User: The target is secondary thiamine-phosphate synthase enzyme from Basidiomycota.

Target sequence: MPAQKTFTLASRGKGCHLVQSEVEREIGDMLRGVQVGILTLFIQHTSAALSLNENFDRDVRTDMDMALDHAVPESLPWRHTDEGPDDSASHTKASLIGPSLTIPITQGHMNLGTWQGIYLCEFRRAKHARRLVATVLP

Starting minibinder sequence: MIEIKIPKAEVPSNFDPWLVISKALKEKGVENIRLFFPNEVKEKALEVIAEAEDGRKFEVLIYKDGDIIIKQIN

The predicted pose of the binder on its target:
């Protein structure tokens, strides 16, 4: 049977954060009966994103946050300025990375590579609690 | 208290860490595990926490050279 759950990640400030354990605690039980299927994760926000990347070296996360700042500087002549200096860059970064992940389910678990982890990419400096929707398609 | 060492030579080349860890623990009577990948990495190894349905917990260290160490922690 298909299943769906909405949950909120812990409040975090700017950075690329490993959140896979938090996701497992929230939705792991939904996976147990699924031999082959699809898990989707969807972030319901416009200034943060979801990604899959290396779970081993935290420098990868630090470098990614730095590189995204270089690619989408706050110093550009943004017209959308009502929400503070980091908001408009955050919107563009969110679209560049994307709001969703498709993760295979195999024998009741997320079939990710050994070194592959789930990132919440939080682009705003102020702490935000971001809401996700998980959908399981058996 | 359970401790399992899986040397690199015994790890299949098409390694799926969940399957390898789950099989090793099942052979010791531990079933229905969930794996948690924490935010931290111990030096030279990825730490994974395995939790069994019966409440037992295991620290799993996955080394980049391929060795896997599983130790019961409760």
């Amino acid at each position: 049977m298909p299943a769906q759950k909405t949950f909120t990640l812990a409040s975090r400030g700017k950075g690329c954060h490993l959140v896979q354990s938090e996701v497992e605690r929230e939705i792991g039980d939904m996976l147990r009966g699924v031999q082959v299927g699809i898990l989707t994760l969807f972030i319901q926000h416009t200034s943060a994103a979801l990604s899959l990347n290396e779970n081993f070296d935290r420098d990868v996360r630090t470098d990614m946050d730095m590189a995204l700042d270089h690619a989408v500087p706050e110093s550009l002549p943004w017209r959308h300025t009502d929400e503070g200096p980091d908001d408009s860059a955050s919107h563009t970064k969110a679209s560049l990375i994307g709001p969703s992940l498709t993760i295979p389910i195999t024998q009741g678990h997320m079939n990710l590579g050994t070194w592959q982890g789930i990132y919440l990419c939080e682009f705003r400096r102020a702490k935000h609690a971001r809401r996700l929707v998980a959908t399981v398609l058996p | 208290m359970i401790e399992i060492k899986i040397p690199k030579a015994e790890v299949p080349s098409n390694f799926d860490p969940w399957l390898v860890i789950s099989k090793a623990l099942k052979e010791k009577g531990v079933e229905n595990i969930r794996l948690f990948f924490p935010n931290e990495v111990k030096e030279k190894a990825l730490e994974v926490i395995a939790e069994a349905e019966d409440g037992r917990k295991f620290e799993v260290l996955i080394y980049k050279d391929g060795d896997i160490i599983i130790k019961q922690i409760n």

Advisor: All structures and binding effects discussed here come from computed predictions, not from measurements.

User: Binder residue D16 sits in a loop and only grazes target H109 and N111. Does D16S leave predicted binding unchanged?

Advisor: No, predicted binding goes up, and D16S enters the parent sequence. Serine hydrogen-bonds to target N111 and the L112 backbone. Nearby, binder W18 leaves H109 to bond with that same backbone and rest against T114. A small hydroxyl group probably fits this target loop better than a carboxylate.

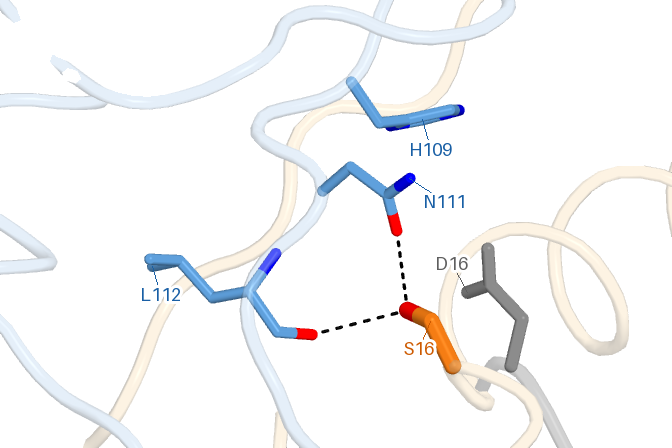
D16S is shown near target H109, N111 and L112, with the old side chain gray, the new one orange and target residues blue. Dashes in these pictures mark polar contacts in a single prediction; the description keeps to bonds found in a majority of the models.

User: L19, in the binder's first helix, lies against target T106 and H109. Would L19I be a predicted gain or loss?

Advisor: A gain, so L19I is carried forward. Isoleucine keeps T106 and trades H109 for Q107. Both side chains are hydrophobic and equal in size, so branching nearer the backbone presumably suits this surface better.

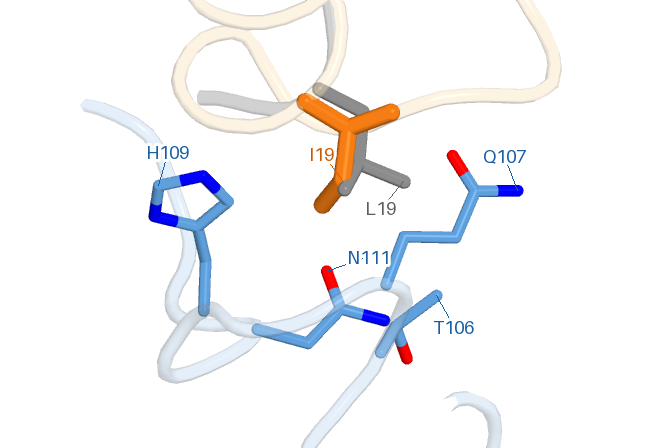
L19I is shown with target T106, Q107, H109 and N111.

User: Binder loop residue F37 rests on target Q20, and its backbone hydrogen-bonds to S21. Is F37Q expected to be affinity-enhancing or affinity-reducing?

Advisor: Expected to be reducing, so the parent stays. Glutamine keeps both contacts and adds a hydrogen bond to target N55. Elsewhere, binder L35 gains target H109 while binder I62 loses T114. In this sequence, the new bond may not make up for removing the ring.

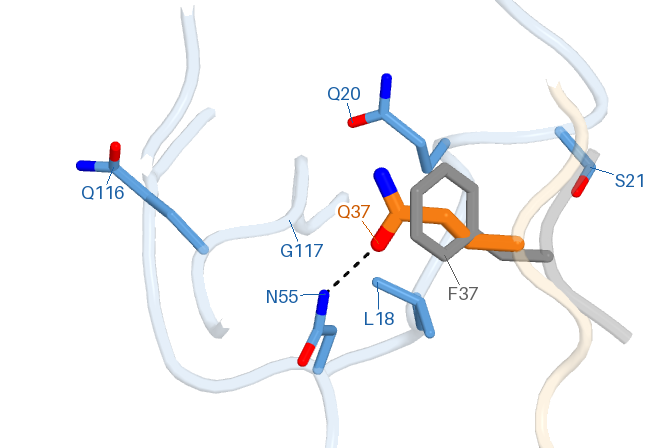
F37Q is shown with target L18, Q20, S21, N55, Q116 and G117.

User: The parent's S16 hydrogen-bonds to target N111. How does the S16I variant fare in the predictions?

Advisor: It fares worse and is dropped. Isoleucine touches N111 but has no side-chain group that can hydrogen-bond to it, which likely explains the loss.

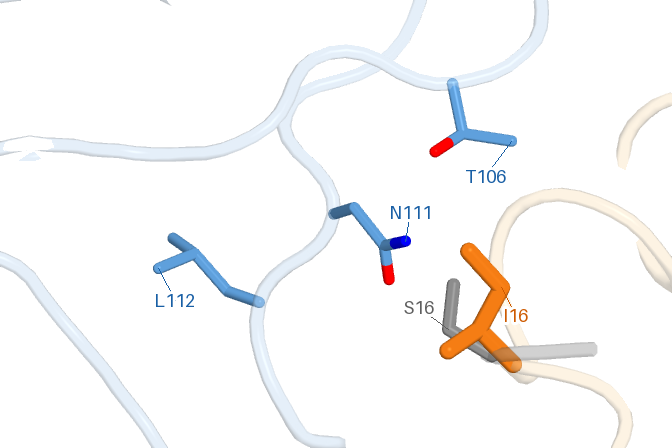
S16I is shown with target T106, N111 and L112.

User: P17, in the binder's first helix, sits against target T114. How does P17Y change predicted affinity?

Advisor: It probably lowers it sharply, so proline stays. Tyrosine still touches T114, but binder L35 loses its backbone hydrogen bond to target E24, and binder R34 comes near the like-charged target R32. Replacing a compact, rigid residue with a bulky one may shift how the whole binder sits.

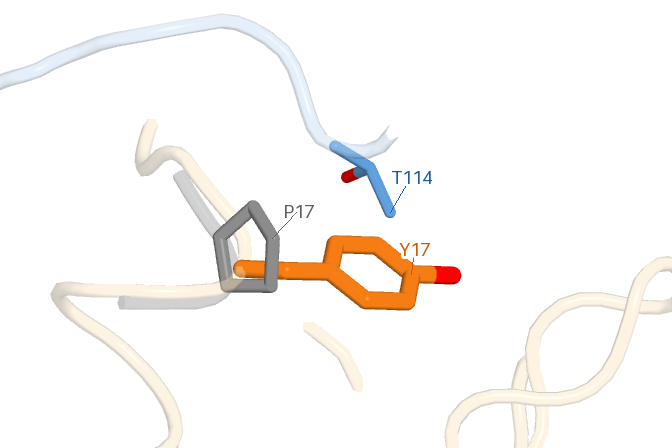
P17Y is shown with target T114.

User: The binder's helical S22 touches and hydrogen-bonds to target H109, while its strand residue K42 just brushes F56. Does S22Y+K42R leave predicted binding unchanged?

Advisor: No, predicted binding goes down a long way, and neither mutation is kept. Y22 touches H109 without the hydrogen bond, and R42 remains peripheral. Binder S16 loses its bond to target N111, and both it and W18 rearrange their bonding along that loop. Crowding by tyrosine is plausible, but the pair does not isolate it.

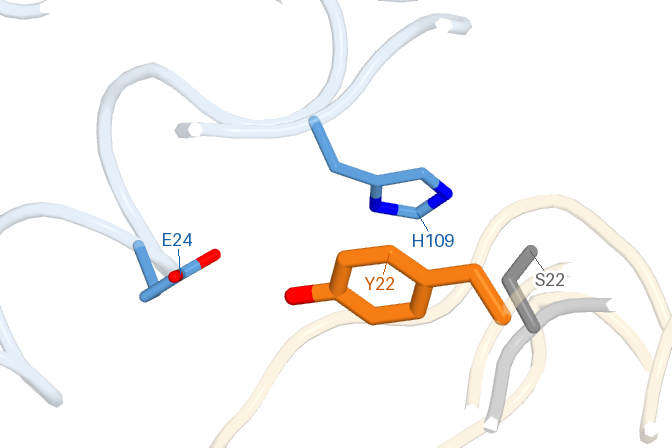
S22Y is shown with target E24 and H109.

User: L35, in the binder's second strand, hydrogen-bonds through its backbone to target E24. Would L35R be a predicted gain or loss?

Advisor: A large loss, so leucine stays. Arginine forms a salt bridge with target D29, bonds to the R25 backbone and touches G28. However, the E24 bond disappears, and binder W18, S22 and N32 lose their packing with target T114, H109 and R32, respectively. Accommodating the long, charged side chain seems to unsettle the surrounding interface.

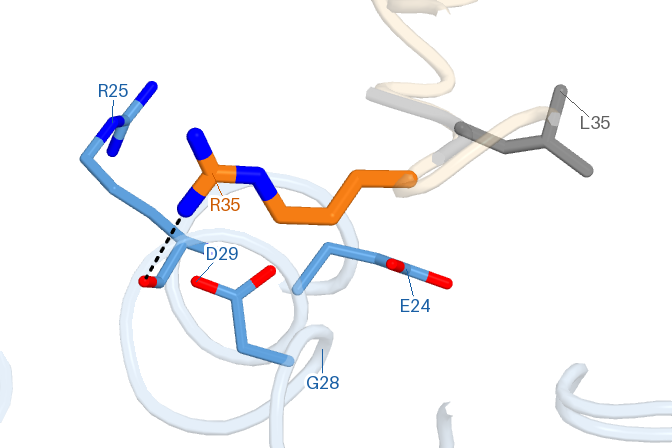
L35R is shown with target E24, R25, G28 and D29, with the old binder laid onto the new pose.

User: Binder loop residue N39 makes a backbone hydrogen bond to target R58, and strand residue I69 has no lasting target contact. Is N39D+I69E expected to be affinity-enhancing or affinity-reducing?

Advisor: Expected to be reducing, and the parent stands. D39 loses the bond and only skims target L18, R58 and R61, while E69 stays off the interface. Adding charge at position 69 could disturb the binder's own fold, but the two effects cannot be separated here.

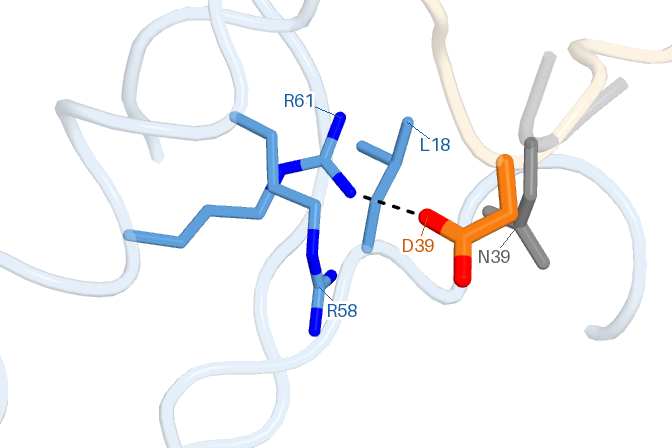
N39D is shown with target L18, R58 and R61.

User: I33, in the binder's second strand, leans on target H109. How does the I33T variant compare with the parent in the predictions?

Advisor: It fares worse and is set aside. Threonine hardly reaches H109. Binder L35 picks up that contact but loses its backbone bond to target E24. The smaller, more polar side chain probably fills this space less well.

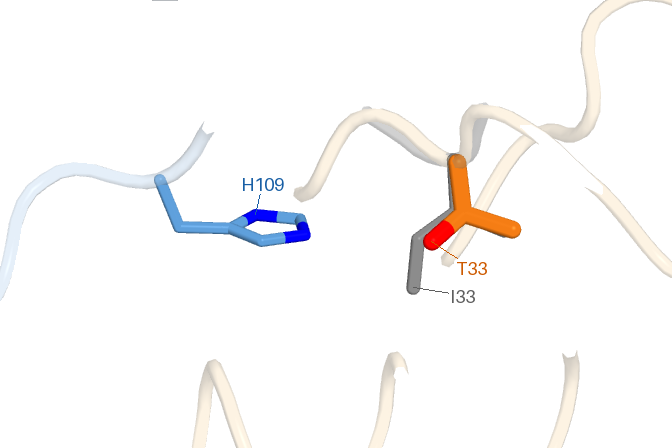
I33T is shown with target H109.

User: L46, in the binder's fourth strand, nestles against target N55, F56 and W115. How does L46M change predicted affinity?

Advisor: It probably lowers it substantially, so leucine stays. Methionine retains only W115. New links from binder E40 to target R58 and from the binder V41 backbone to F56 do not compensate. Branched leucine appears to fill this largely aromatic patch better than a flexible, unbranched chain.

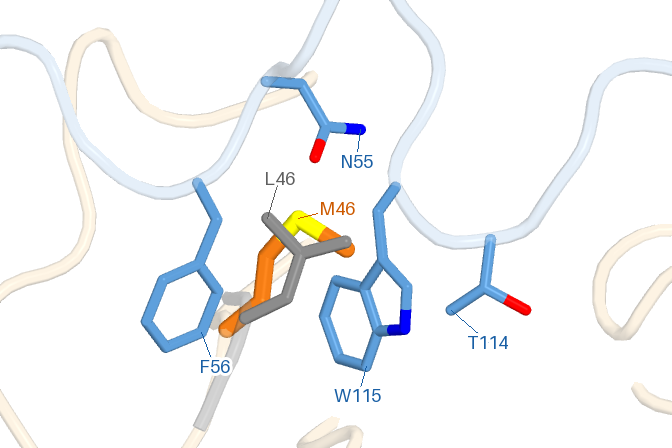
L46M is shown with target N55, F56, T114 and W115.

User: Back at binder L35, with its backbone bond to target E24, does L35M leave predicted binding unchanged?

Advisor: Yes, essentially unchanged, and the parent keeps leucine. Unlike arginine, methionine preserves the E24 bond. This position seems to tolerate another hydrophobic side chain of similar size.

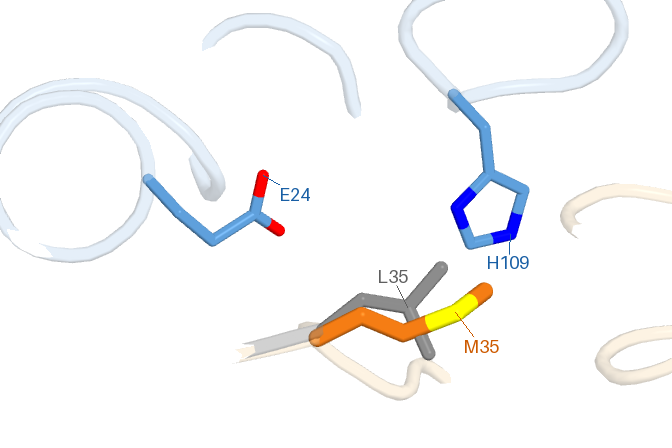
L35M is shown with target E24 and H109.

User: R34, in the same binder strand, lies along target E24 and R25, hydrogen-bonds to their backbones and forms a salt bridge with D29. Would R34K be a predicted gain or loss?

Advisor: Neither one, so the parent is retained. Lysine keeps the salt bridge and lies against E24 and G28. It lacks arginine's bonds to the target backbone, which suggests they add little.

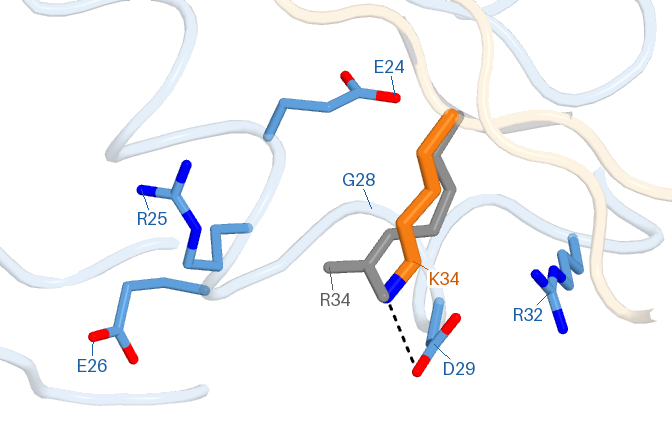
R34K is shown with target E24, R25, E26, G28, D29 and R32.

User: Binder N39 has its backbone bond to target R58, and binder loop residue E43 makes only glancing contact with F56. Is N39D+E43K expected to be affinity-enhancing or affinity-reducing?

Advisor: Expected to be reducing, so the pair is dropped. D39 keeps the bond and adds salt bridges to target R58 and R61, while K43 remains marginal. These favorable-looking contacts do not explain the decline. An added positive charge near this arginine-bearing region might be costly, but E43K is not isolated.

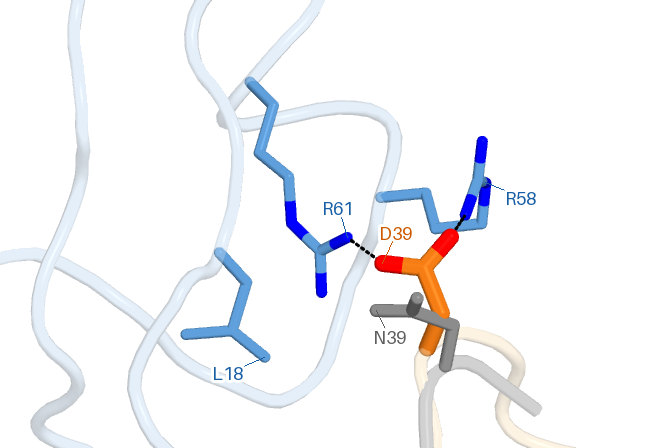
N39D is shown with target L18, R58 and R61.

User: Binder S16 bonds to target N111, and binder R34 engages E24, R25 and D29. How does the S16H+R34N variant fare in the predictions?

Advisor: It fares much worse, and neither mutation is kept. H16 spreads over target N111, L112 and G113, bonding to the L112 backbone instead of N111, while binder W18 loses its own L112 bond. N34 touches target E24 and bonds to R32 but gives up the D29 salt bridge. Either mutation, or both, could be responsible.

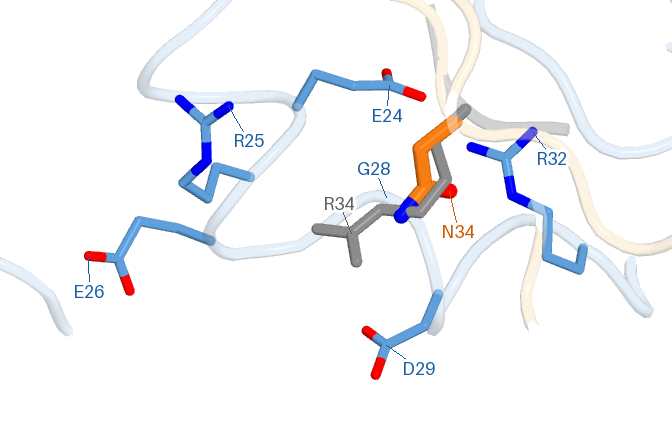
R34N is shown with target E24, R25, E26, G28, D29 and R32.

User: The parent still has R34 contacting target E24, R25 and D29, and N39 bonded to target R58. How does R34L+N39D change predicted affinity?

Advisor: It probably raises it, and both mutations join the parent sequence. L34 lies against target E24 and G28 with no salt bridge. D39 keeps the backbone bond and pairs with target R58 and R61. Leucine may suit the helix surface that glycine leaves open, and aspartate complements the arginines. Neither earns sole credit, especially since the same D39 salt bridges appear in the weaker N39D+E43K variant.

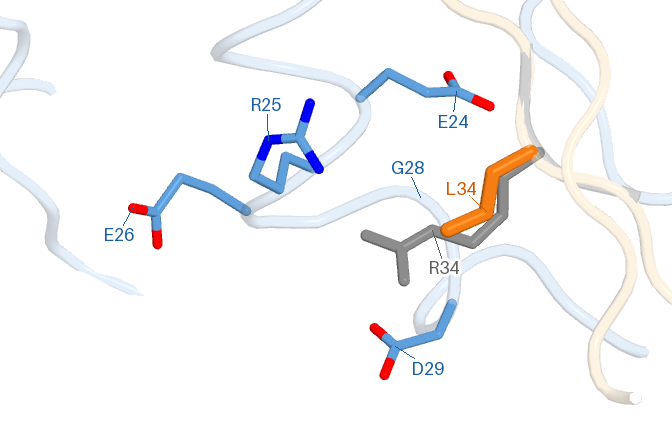
R34L is shown with target E24, R25, E26, G28 and D29.

User: Binder I19 contacts target T106 and Q107. Does I19E leave predicted binding unchanged?

Advisor: No, predicted binding falls steeply, so isoleucine stays. Glutamate keeps only T106, and neighboring binder W18 loses its packing with target L112. The likely cost is placing a charge, without a partner, where a hydrophobic side chain fits.

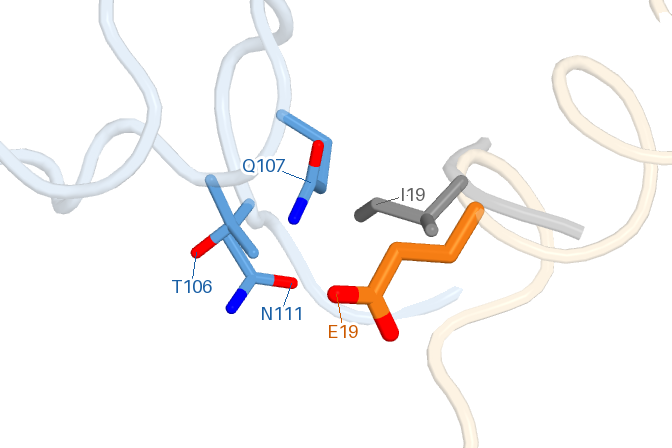
I19E is shown with target T106, Q107 and N111.

User: F37 still rests on target Q20 with a backbone bond to S21. In the parent that now carries R34L+N39D, would F37Q be a predicted gain or loss?

Advisor: A gain, and F37Q is carried forward. As before, Q37 keeps those contacts and bonds to target N55. This time it also packs against N55, bonds to the Q116 backbone and uses its own backbone to bond to Q20. Binder L35 adds a backbone bond to Q20 too, and binder W18 bonds to the target G113 backbone. The flanking mutations may position glutamine to complete this network, which would explain why the same mutation is unfavorable without them.

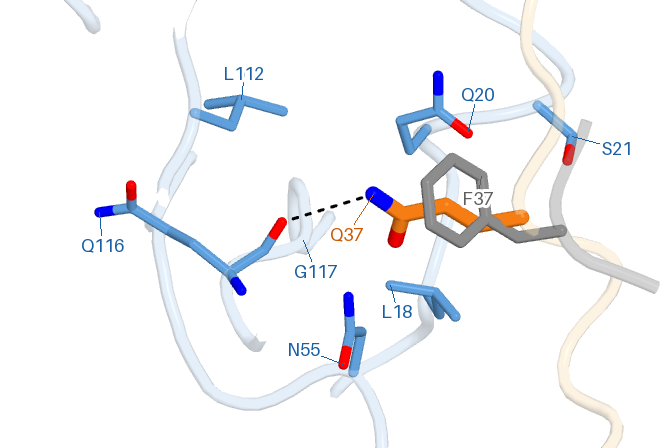
F37Q is shown with target L18, Q20, S21, N55, L112, Q116 and G117.

User: Which design is best overall, and what does this target want from a binder?

Advisor: The best carries D16S+L19I+R34L+F37Q+N39D. Its predicted binding is far better than the starting design's, and its interface is modelled with confidence.

Final sequence: MIEIKIPKAEVPSNFSPWIVISKALKEKGVENILLFQPDEVKEKALEVIAEAEDGRKFEVLIYKDGDIIIKQIN

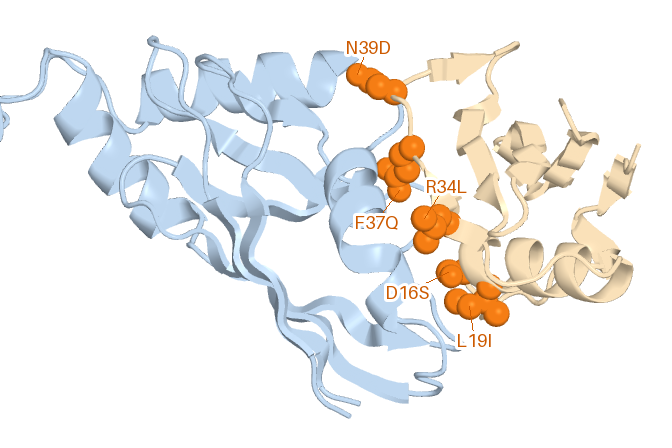
The whole final complex is shown with the target pale blue, the binder pale orange and side chains that differ from the start as orange spheres.

Along target T106 to T114, the predictions favor a small hydrogen-bonding serine at binder position 16, compact proline at 17 and hydrophobic isoleucine at 19. Binder W18, never varied, bonds to the backbone of target L112 and G113, while binder S22 and I33 suit the area around H109.

Against the target helix bearing Q20 to G28, they favor a hydrophobic strand of L34, L35 and F36, with methionine tolerated at 35 and its backbone bond to E24 preserved. Binder Q37 is favored in the presence of L34 and D39, and D39, which faces target R58 and R61, is favored only in variants that also carry L34. The aromatic patch at target F56 and W115 prefers leucine at binder position 46, with binder V41 and K64 alongside.

The predictions argue against bulk at binder positions 16 and 17, and possibly 22, as well as glutamate at 19, threonine at 33, arginine at 35 and methionine at 46. A new salt bridge or hydrogen bond does not by itself mean better predicted binding, so each mutation needs judging together with its neighbors.